Biochemist: The target is a DUF551 domain-containing protein from Pseudomonas.

Its sequence is: MSQWIKCSDRLPGDELDGMMVIVAVQHCRRGLIAEADIWRKGKRKGSFDFWSKATHWQPLPAPPDADELEQQAQHQGKAVKP

The starting antibody Fv is: VH: QVQLQESGPGLVKPSETLSLTCTVSGFFDSVDKFHWVRQAPGKGLEWLGVIDYDGDAEYNTPFTSRLTISVDTSKNQFSLKLSSVTAADTAVYYCARQEGISDTHWGQGTLVTVSS VL: EIVLTQSPDFQSVTPKEKVTITCRASQSLYNRLHWYQQKPDQSPKLLIKHASTLESGIPSRFSGSGSGTDFTLTINSLEAEDAATYYCQQGLFRKLTFGQGTKLEIK

In silico complex, binder last:
């Protein structure tokens, strides 16, 4: 399910430019945190929009909304495709 | 628990440089972002710029020629210099610490008046 | 460049009424739109983060909704202490963009 990718091994590719990913950050006060952030393609090197010092990342997981929405499976406009 | 305090002269003469310092009490985290925002009397909030712990700064477009933001991690401070000020730069200046995408803490603000 | 446009600029409101303030963004923000309250001579205070998540300590009469480009702040039964200026704000691309503000006064 959660497959963390070390930023030292591989950063997101250009196909994820402007898209949300999940990042892991070691915050001195808050401990280890995970948050959604935007990947930004750079001129030479990409970066995360806010958490520039993230150590790991992963693509957004498939939404559980598909399972919840079996009761109302028509939230296609709500589903975000990375 | 974490507090921010702006300091600097309350009065600056036209054409001179406005200088402010924000002191962060508590921990000065290397992953946080540090912002300056101002508000002219009776007007809305205006973002000026941001700096990170490593000194990488970005400025709001109208200010790119006059504004410098700097950080001194040994003193837990970040600073603002705005050159060539006019009466239009009279405002309350806030510093802010962003420790998460929605987690922003503001200082109390300090009024700076630009007048002869 | 992201521009946030609030509506209305000003509203005079009777206590106990429902108040709706809108914020329109020039491009999609996903849910990264936040609402602040500012009373005279005070720092801005976060009310709602990520469009709809109420900040701790904020009364439940405040709520937010929307995503993409259209966002709404609602006050369900206005109280006198809610007289203030309200700002929407977004922080994408390492910038803090504020709407122009909506001033609420009590009739």
């Amino acid at each position: 399910m959660s497959q963390w990718i070390k930023c030292s091994d591989r950063l997101p590719g250009d196909e994820l430019d402007g898209m949300m990913v999940i990042v892991a950050v070691q915050h001195c006060r808050r401990g280890l945190i995970a948050e959604a952030d935007i990947w930004r393609k750079g001129k030479r090197k990409g970066s995360f929009d806010f958490w520039s010092k993230a150590t790991h990342w992963q693509p957004l997981p498939a939404p559980p909304d598909a399972d919840e929405l079996e009761q109302q499976a028509q939230h296609q406009g709500k589903a975000v495709k990375p | 628990q974490v507090q921010l305090q702006e300091s600097g002269p309350g009065l600056v003469k036209p054409s001179e440089t406005l200088s402010l310092t924000c002191t962060v009490s508590g921990f000065f985290d290397s992953v946080d972002k540090f912002h300056w925002v101002r508000q002219a009397p009776g007007k809305g909030l205006e973002w000026l710029g941001v700096i990170d712990y490593d000194g990488d700064a970005e400025y709001n477009t109208p200010f790119t020629s006059r504004l410098t933001i700097s950080v001194d991690t040994s003193k837990n401070q970040f600073s603002l210099k705005l050159s060539s000020v006019t009466a239009a730069d009279t405002a309350v200046y806030y510093c802010a610490r962003q420790e998460g995408i929605s987690d922003t803490h503001w200082g109390q603000g300090t009024l700076v008046t630009v007048s002869s | 460049e992201i521009v946030l446009t609030q509506s209305p600029d000003f509203q005079s409101v009777t206590p106990k009424e429902k108040v709706t303030i809108t914020c329109r963004a020039s491009q999609s923000l996903y849910n990264r739109l936040h609402w602040y309250q500012q009373k005279p001579d005070q720092s801005p205070k976060l009310l709602i983060k990520h469009a709809s998540t109420l900040e701790s300590g904020i009364p439940s009469r405040f709520s937010g909704s929307g995503s993409g480009t259209d966002f709404t702040l609602t006050i369900n039964s206005l109280e006198a202490e809610d007289a203030a200026t309200y700002y929407c704000q977004q922080g994408l691309f390492r910038k803090l963009t504020f709407g122009q503000g909506t001033k609420l006064e009590i009739k």

Structural biologist: All the structures and binding effects we discuss are computed predictions, and none is a measurement.

Biochemist: Numbering sequentially along each chain, what does heavy-chain I101->L do?

Structural biologist: It is predicted to be neutral, so the parent sequence, our best design so far, stays as it is. Isoleucine at this CDR-H3 position rests against target F50, and leucine does the same. Rearranging the branches of the hydrophobic side chain finds no new partner.

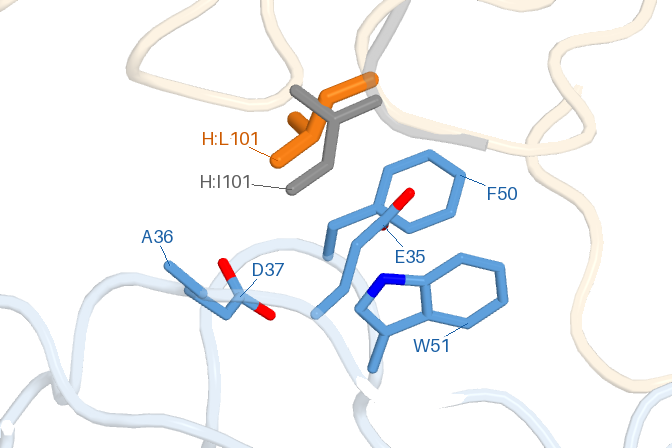
Heavy-chain I101->L near target E35, F50 and W51, with the old side chain gray, the new one orange and target residues blue. Throughout, dashed lines are the polar contacts of just the one model drawn; only those that persist from model to model count as bonds in the text.

Biochemist: What about heavy-chain I101->P?

Structural biologist: Predicted binding is improved, and this mutant becomes the parent sequence. Proline keeps the contact with target F50 and adds W51, although light-chain R32 leaves target M20. Its ring is a good partner for aromatic faces, and its restricted backbone may also steady the loop.

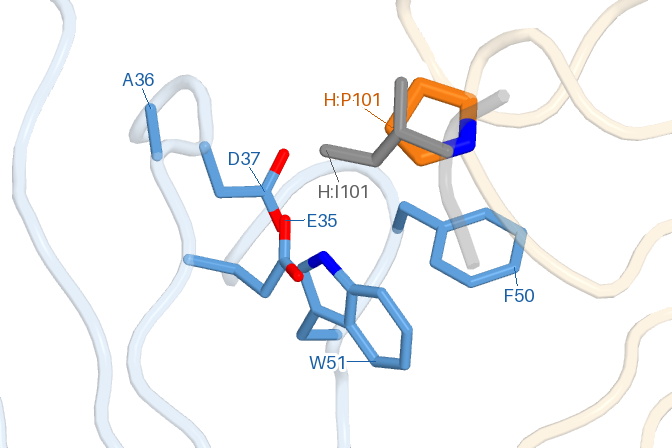
Heavy-chain I101->P beside target E35, F50 and W51.

Biochemist: How do heavy-chain V31->D and G100->S fare with light-chain F93->R?

Structural biologist: The combination is computed to be favorable, and all three swaps carry forward. In CDR-H1, D31 keeps valine's contact with target W51 but gives up H27. Heavy-chain S100 settles against target W51, which glycine only grazed. In CDR-L3, R93 replaces a backbone hydrogen bond to target D49 with a salt bridge, while lying against the similarly charged target R40. The added packing and charge pairing may both help, but I cannot credit any one swap.

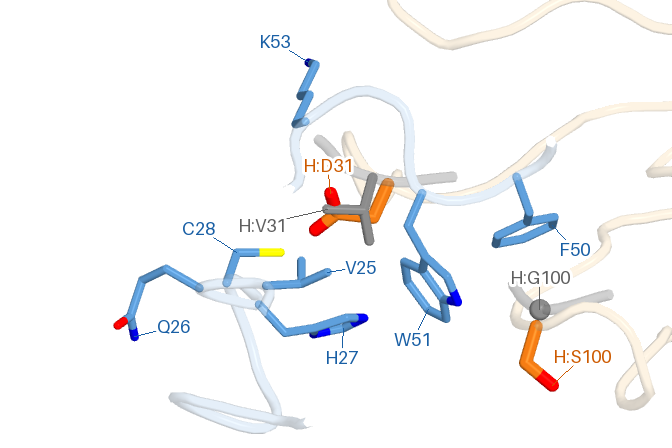
Heavy-chain V31->D and G100->S with target H27, F50, W51 and K53.

Biochemist: What happens with light-chain K95->P and L96->R?

Structural biologist: Computed binding goes up sharply, and both swaps join the parent sequence. Neither of the old CDR-L3 residues has a lasting contact with the target, nor does the new proline, but R96 forms a salt bridge with target D49. Elsewhere, heavy-chain P101 gains target E35, light-chain Y30 gains target M19, and the heavy-chain S30 backbone hydrogen-bonds to target K53. Heavy-chain R97 escapes the like charge of target R29, while heavy-chain S100 and light-chain R93 lose their packing against target W51 and D49, respectively. The new salt bridge is a plausible driver, though proline could help shape the loop.

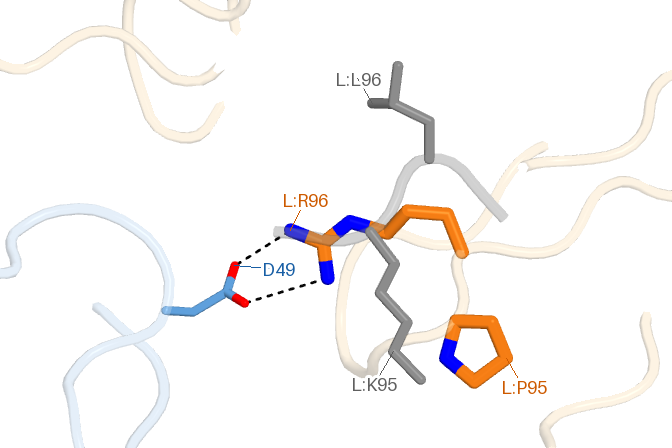
Light-chain K95->P and L96->R with target D49, the old binder superimposed on the new pose.

Biochemist: Suppose we combine heavy-chain E58->D and P101->L with light-chain R93->I.

Structural biologist: That mutant is predicted to be highly deleterious. In the parent sequence, E58 of CDR-H2 pairs with target R40, and light-chain R93 now pairs with target D17. The shorter aspartate and uncharged isoleucine lose those salt bridges. Heavy-chain L101 retains target F50 but loses E35 and W51. Any of these losses could contribute.

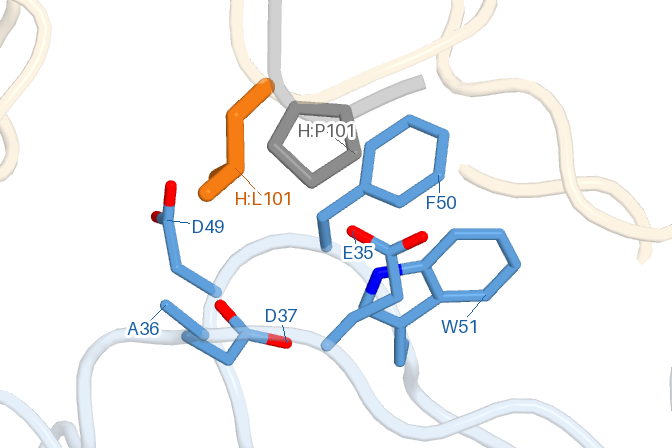
Heavy-chain P101->L near target E35, F50 and W51.

Biochemist: And heavy-chain F27->Q with S100->I?

Structural biologist: Predicted binding is essentially unchanged, so the parent sequence stays. In CDR-H1, glutamine loses phenylalanine's contact with target R29. In CDR-H3, isoleucine leans on target W51, whereas serine only brushed F50. The heavy-chain S30 backbone bond to target K53 also goes, as does the contact of heavy-chain P101 with target E35. The gain may offset the losses, or all may matter little.

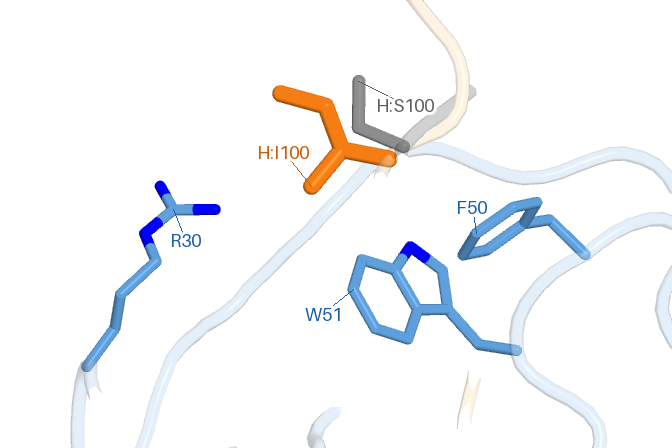
Heavy-chain S100->I with target R30, F50 and W51.

Biochemist: What does light-chain R96->H do?

Structural biologist: Predicted binding is greatly reduced. Histidine still reaches target D49, but with a hydrogen bond in place of the salt bridge. It is shorter than arginine and mostly uncharged at neutral pH, so it probably complements the carboxylate less well. Heavy-chain R97 also returns close to the positive target R29.

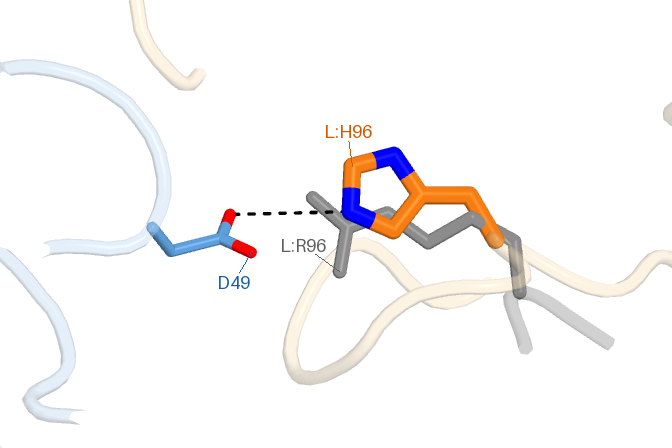
Light-chain R96->H beside target D49.

Biochemist: How about light-chain Y30->M?

Structural biologist: The swap is computed to be strongly unfavorable. This CDR-L1 tyrosine lies against target M19, M20 and I38 and hydrogen-bonds to the M20 backbone. Methionine keeps only the packing with M20, and light-chain R32 loses its hydrogen bond to the backbone of target A36. A flexible hydrophobic chain seems a poor substitute for a broad ring with a polar tip.

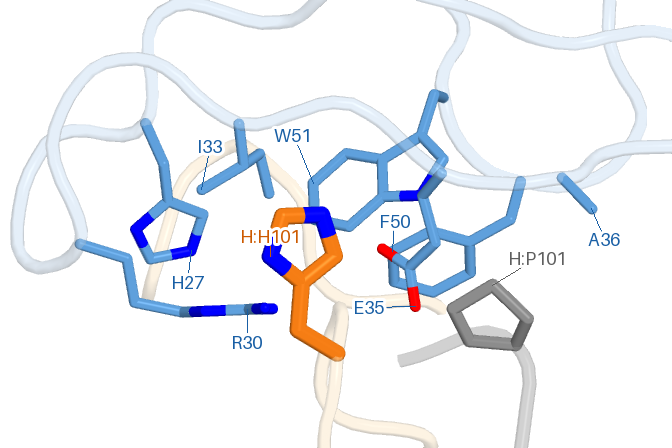
Heavy-chain P101->H, the mutant discussed next, superimposed on the parent pose near target E35, F50 and W51.



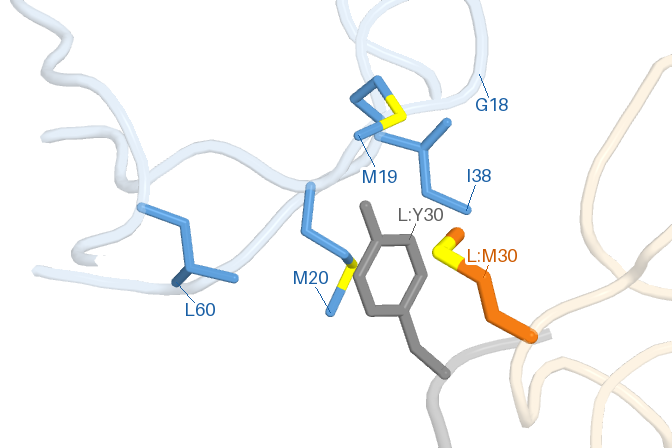
Light-chain Y30->M with target M19, M20 and I38.

Biochemist: Stepping back to the mutant just before that one, what does heavy-chain P101->H do?

Structural biologist: It is predicted to be severely damaging. Proline sits against target E35, F50 and W51, but the histidine mutant cannot be placed reliably on the target, so there are no new contacts to interpret. Extra bulk or a looser loop could be responsible, though both are guesses.

Biochemist: What comes of heavy-chain S100->D and P101->K with light-chain L92->H?

Structural biologist: Computed binding goes down steeply. The swaps put charges into CDR-H3 where it faces target F50 and W51, and remove the CDR-L3 leucine that touches target I38. Polar groups may suit those surfaces poorly, but the modelled complex is too uncertain to show what happens.

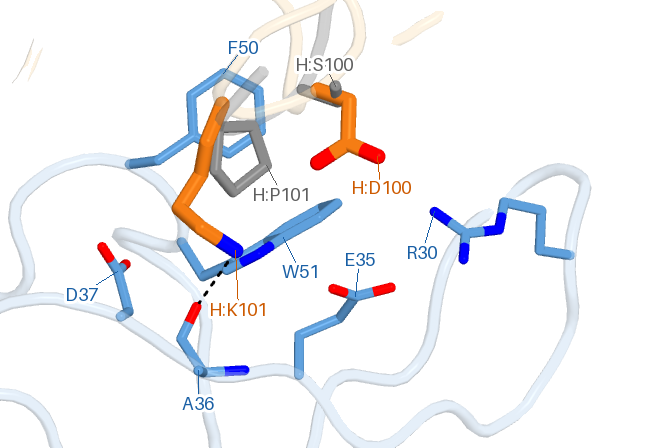
Heavy-chain S100->D and P101->K with target E35, F50 and W51.

Biochemist: And light-chain Y30->F together with R96->W?

Structural biologist: This pair is predicted to be strongly deleterious. Phenylalanine keeps target M20 and I38 but loses M19 and, lacking a hydroxyl, the backbone hydrogen bond. Tryptophan finds no stable partner to replace target D49. The salt bridge from heavy-chain E58 to target R40 disappears too, so the cost of the hydroxyl alone is unknown.

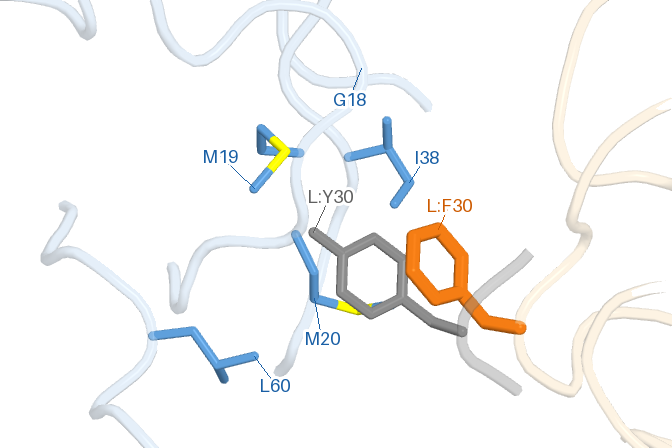
Light-chain Y30->F near target M19, M20 and I38.

Biochemist: What if light-chain R96->L restores the original leucine?

Structural biologist: Predicted binding is reduced by a wide margin. The salt bridge to target D49 vanishes, and leucine makes no lasting contact. Heavy-chain P101 also loses target E35, and light-chain Y30 loses target M19. Because light-chain P95 is still present, this mutant isolates the arginine and suggests that the proline cannot sustain the earlier gain without it.

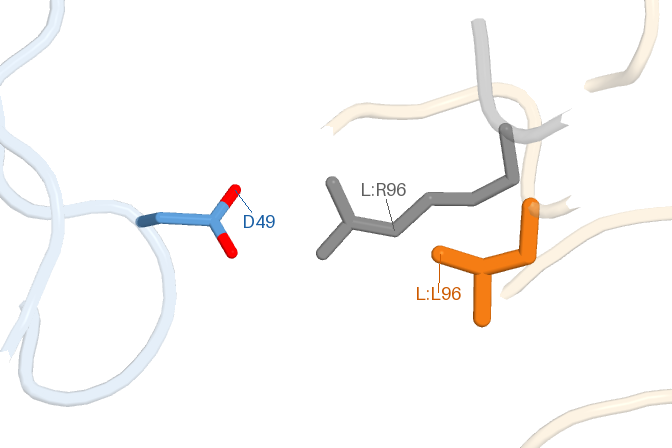
Light-chain R96->L with target D49.

Biochemist: How does heavy-chain D31->Q with light-chain R93->Y turn out?

Structural biologist: It is computed to be very unfavorable. Glutamine keeps target W51 and adds K53, while tyrosine trades the salt bridge with target D17 for contact with G18. Hydrogen bonds from the heavy-chain S30 backbone to target K53 and from light-chain Y30 to target M20 are lost as well. The new packing apparently fails to repay those polar contacts.

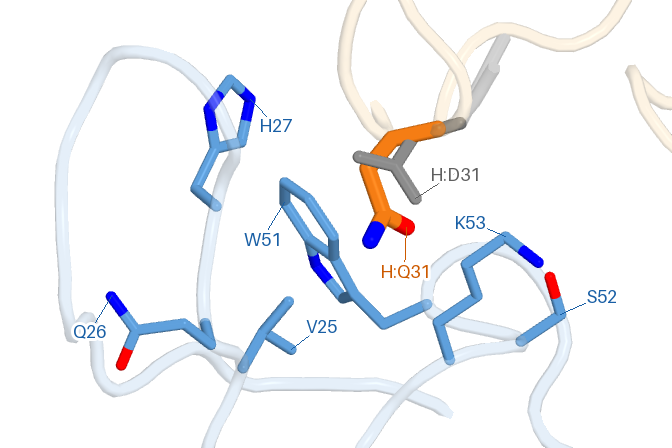
Heavy-chain D31->Q near target H27, W51 and K53.

Biochemist: What about heavy-chain F27->L with light-chain Y30->D?

Structural biologist: Computed binding goes down. Leucine preserves the contact with target R29, whereas aspartate loses tyrosine's whole hold on target M19, M20 and I38. A small charged group on that hydrophobic patch is the likelier cause. The contacts do not explain why this mutant suffers less than the one with methionine there.

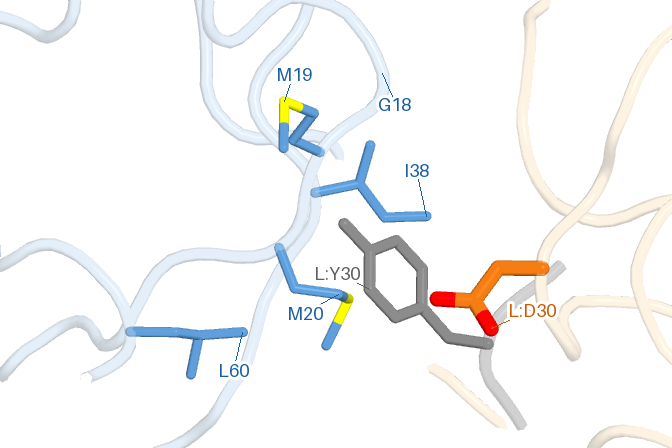
Light-chain Y30->D with target M19, M20 and I38.

Biochemist: Take heavy-chain D31->L and Q98->V with light-chain N31->F.

Structural biologist: Together they are predicted to be highly damaging. Leucine extends aspartate's contact with target W51 to V25, H27 and K53, and valine in CDR-H3 touches target F50 as glutamine did. In CDR-L1, asparagine only skims target M20, and phenylalanine has no steady partner. These local changes hardly explain the drop. It may reflect hydrogen bonds lost elsewhere, again from heavy-chain S30 and light-chain Y30.

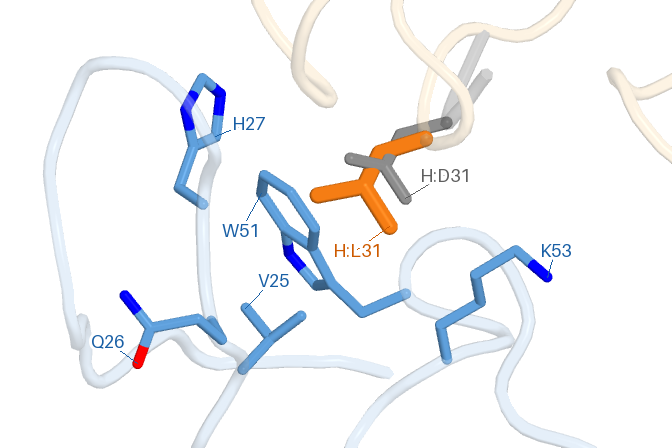
Heavy-chain D31->L among target V25, H27, W51 and K53.

Biochemist: And heavy-chain P101->L with light-chain Y30->G?

Structural biologist: Predicted binding is much reduced. Leucine leaves proline's site on target E35, F50 and W51 for M20, D37, I38 and D49. Glycine keeps none of tyrosine's contacts, and light-chain L92 moves from target I38 to G18. This suggests that the antibody shifts across the target when both rings are removed.

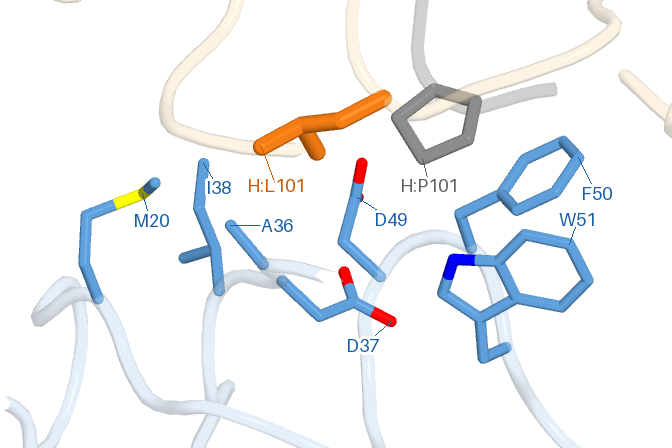
Heavy-chain P101->L with target M20, D37, I38, D49, F50 and W51.

Biochemist: Which design comes out best overall?

Structural biologist: The one with heavy-chain V31->D, G100->S and I101->P and light-chain F93->R, K95->P and L96->R. Its predicted binding is greatly improved over the start, and its interface is modelled with confidence.

Its sequence is: VH: QVQLQESGPGLVKPSETLSLTCTVSGFFDSDDKFHWVRQAPGKGLEWLGVIDYDGDAEYNTPFTSRLTISVDTSKNQFSLKLSSVTAADTAVYYCARQESPSDTHWGQGTLVTVSS VL: EIVLTQSPDFQSVTPKEKVTITCRASQSLYNRLHWYQQKPDQSPKLLIKHASTLESGIPSRFSGSGSGTDFTLTINSLEAEDAATYYCQQGLRRPRTFGQGTKLEIK

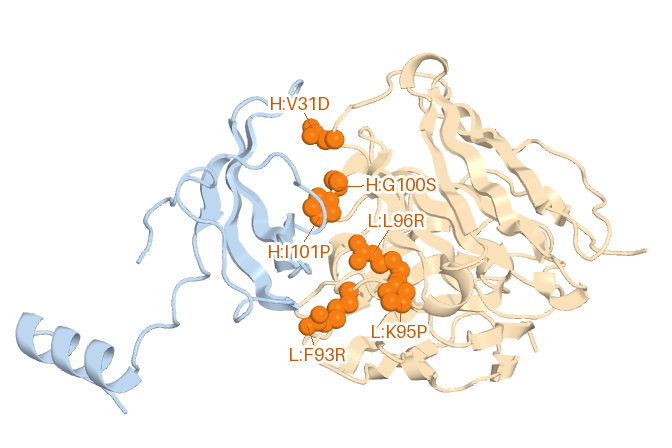
The whole final complex, with the target pale blue, the binder pale orange and side chains that differ from the start as orange spheres.

Biochemist: So what does this target want from a binder?

Structural biologist: The predictions most clearly favor three residues, each supported by single swaps. Light-chain 96 calls for arginine, whose long, positive side chain pairs with target D49. Heavy-chain 101 does best with proline's compact ring against target F50 and W51. Light-chain 30 prefers tyrosine, which covers target M19, M20 and I38 while hydrogen-bonding to the backbone.

The salt bridges from light-chain R93 to target D17 and from heavy-chain E58 to target R40 also look worth keeping, though that evidence comes from combined swaps. Heavy-chain K33 at target F50 and S52, and light-chain R94 at target D49, support the modelled interface but are never varied.

The predictions argue against uncharged residues at light-chain 96, larger or charged ones at heavy-chain 101, and nonaromatic ones at light-chain 30. They also caution against extra hydrophobic packing that comes at the expense of existing salt bridges and hydrogen bonds.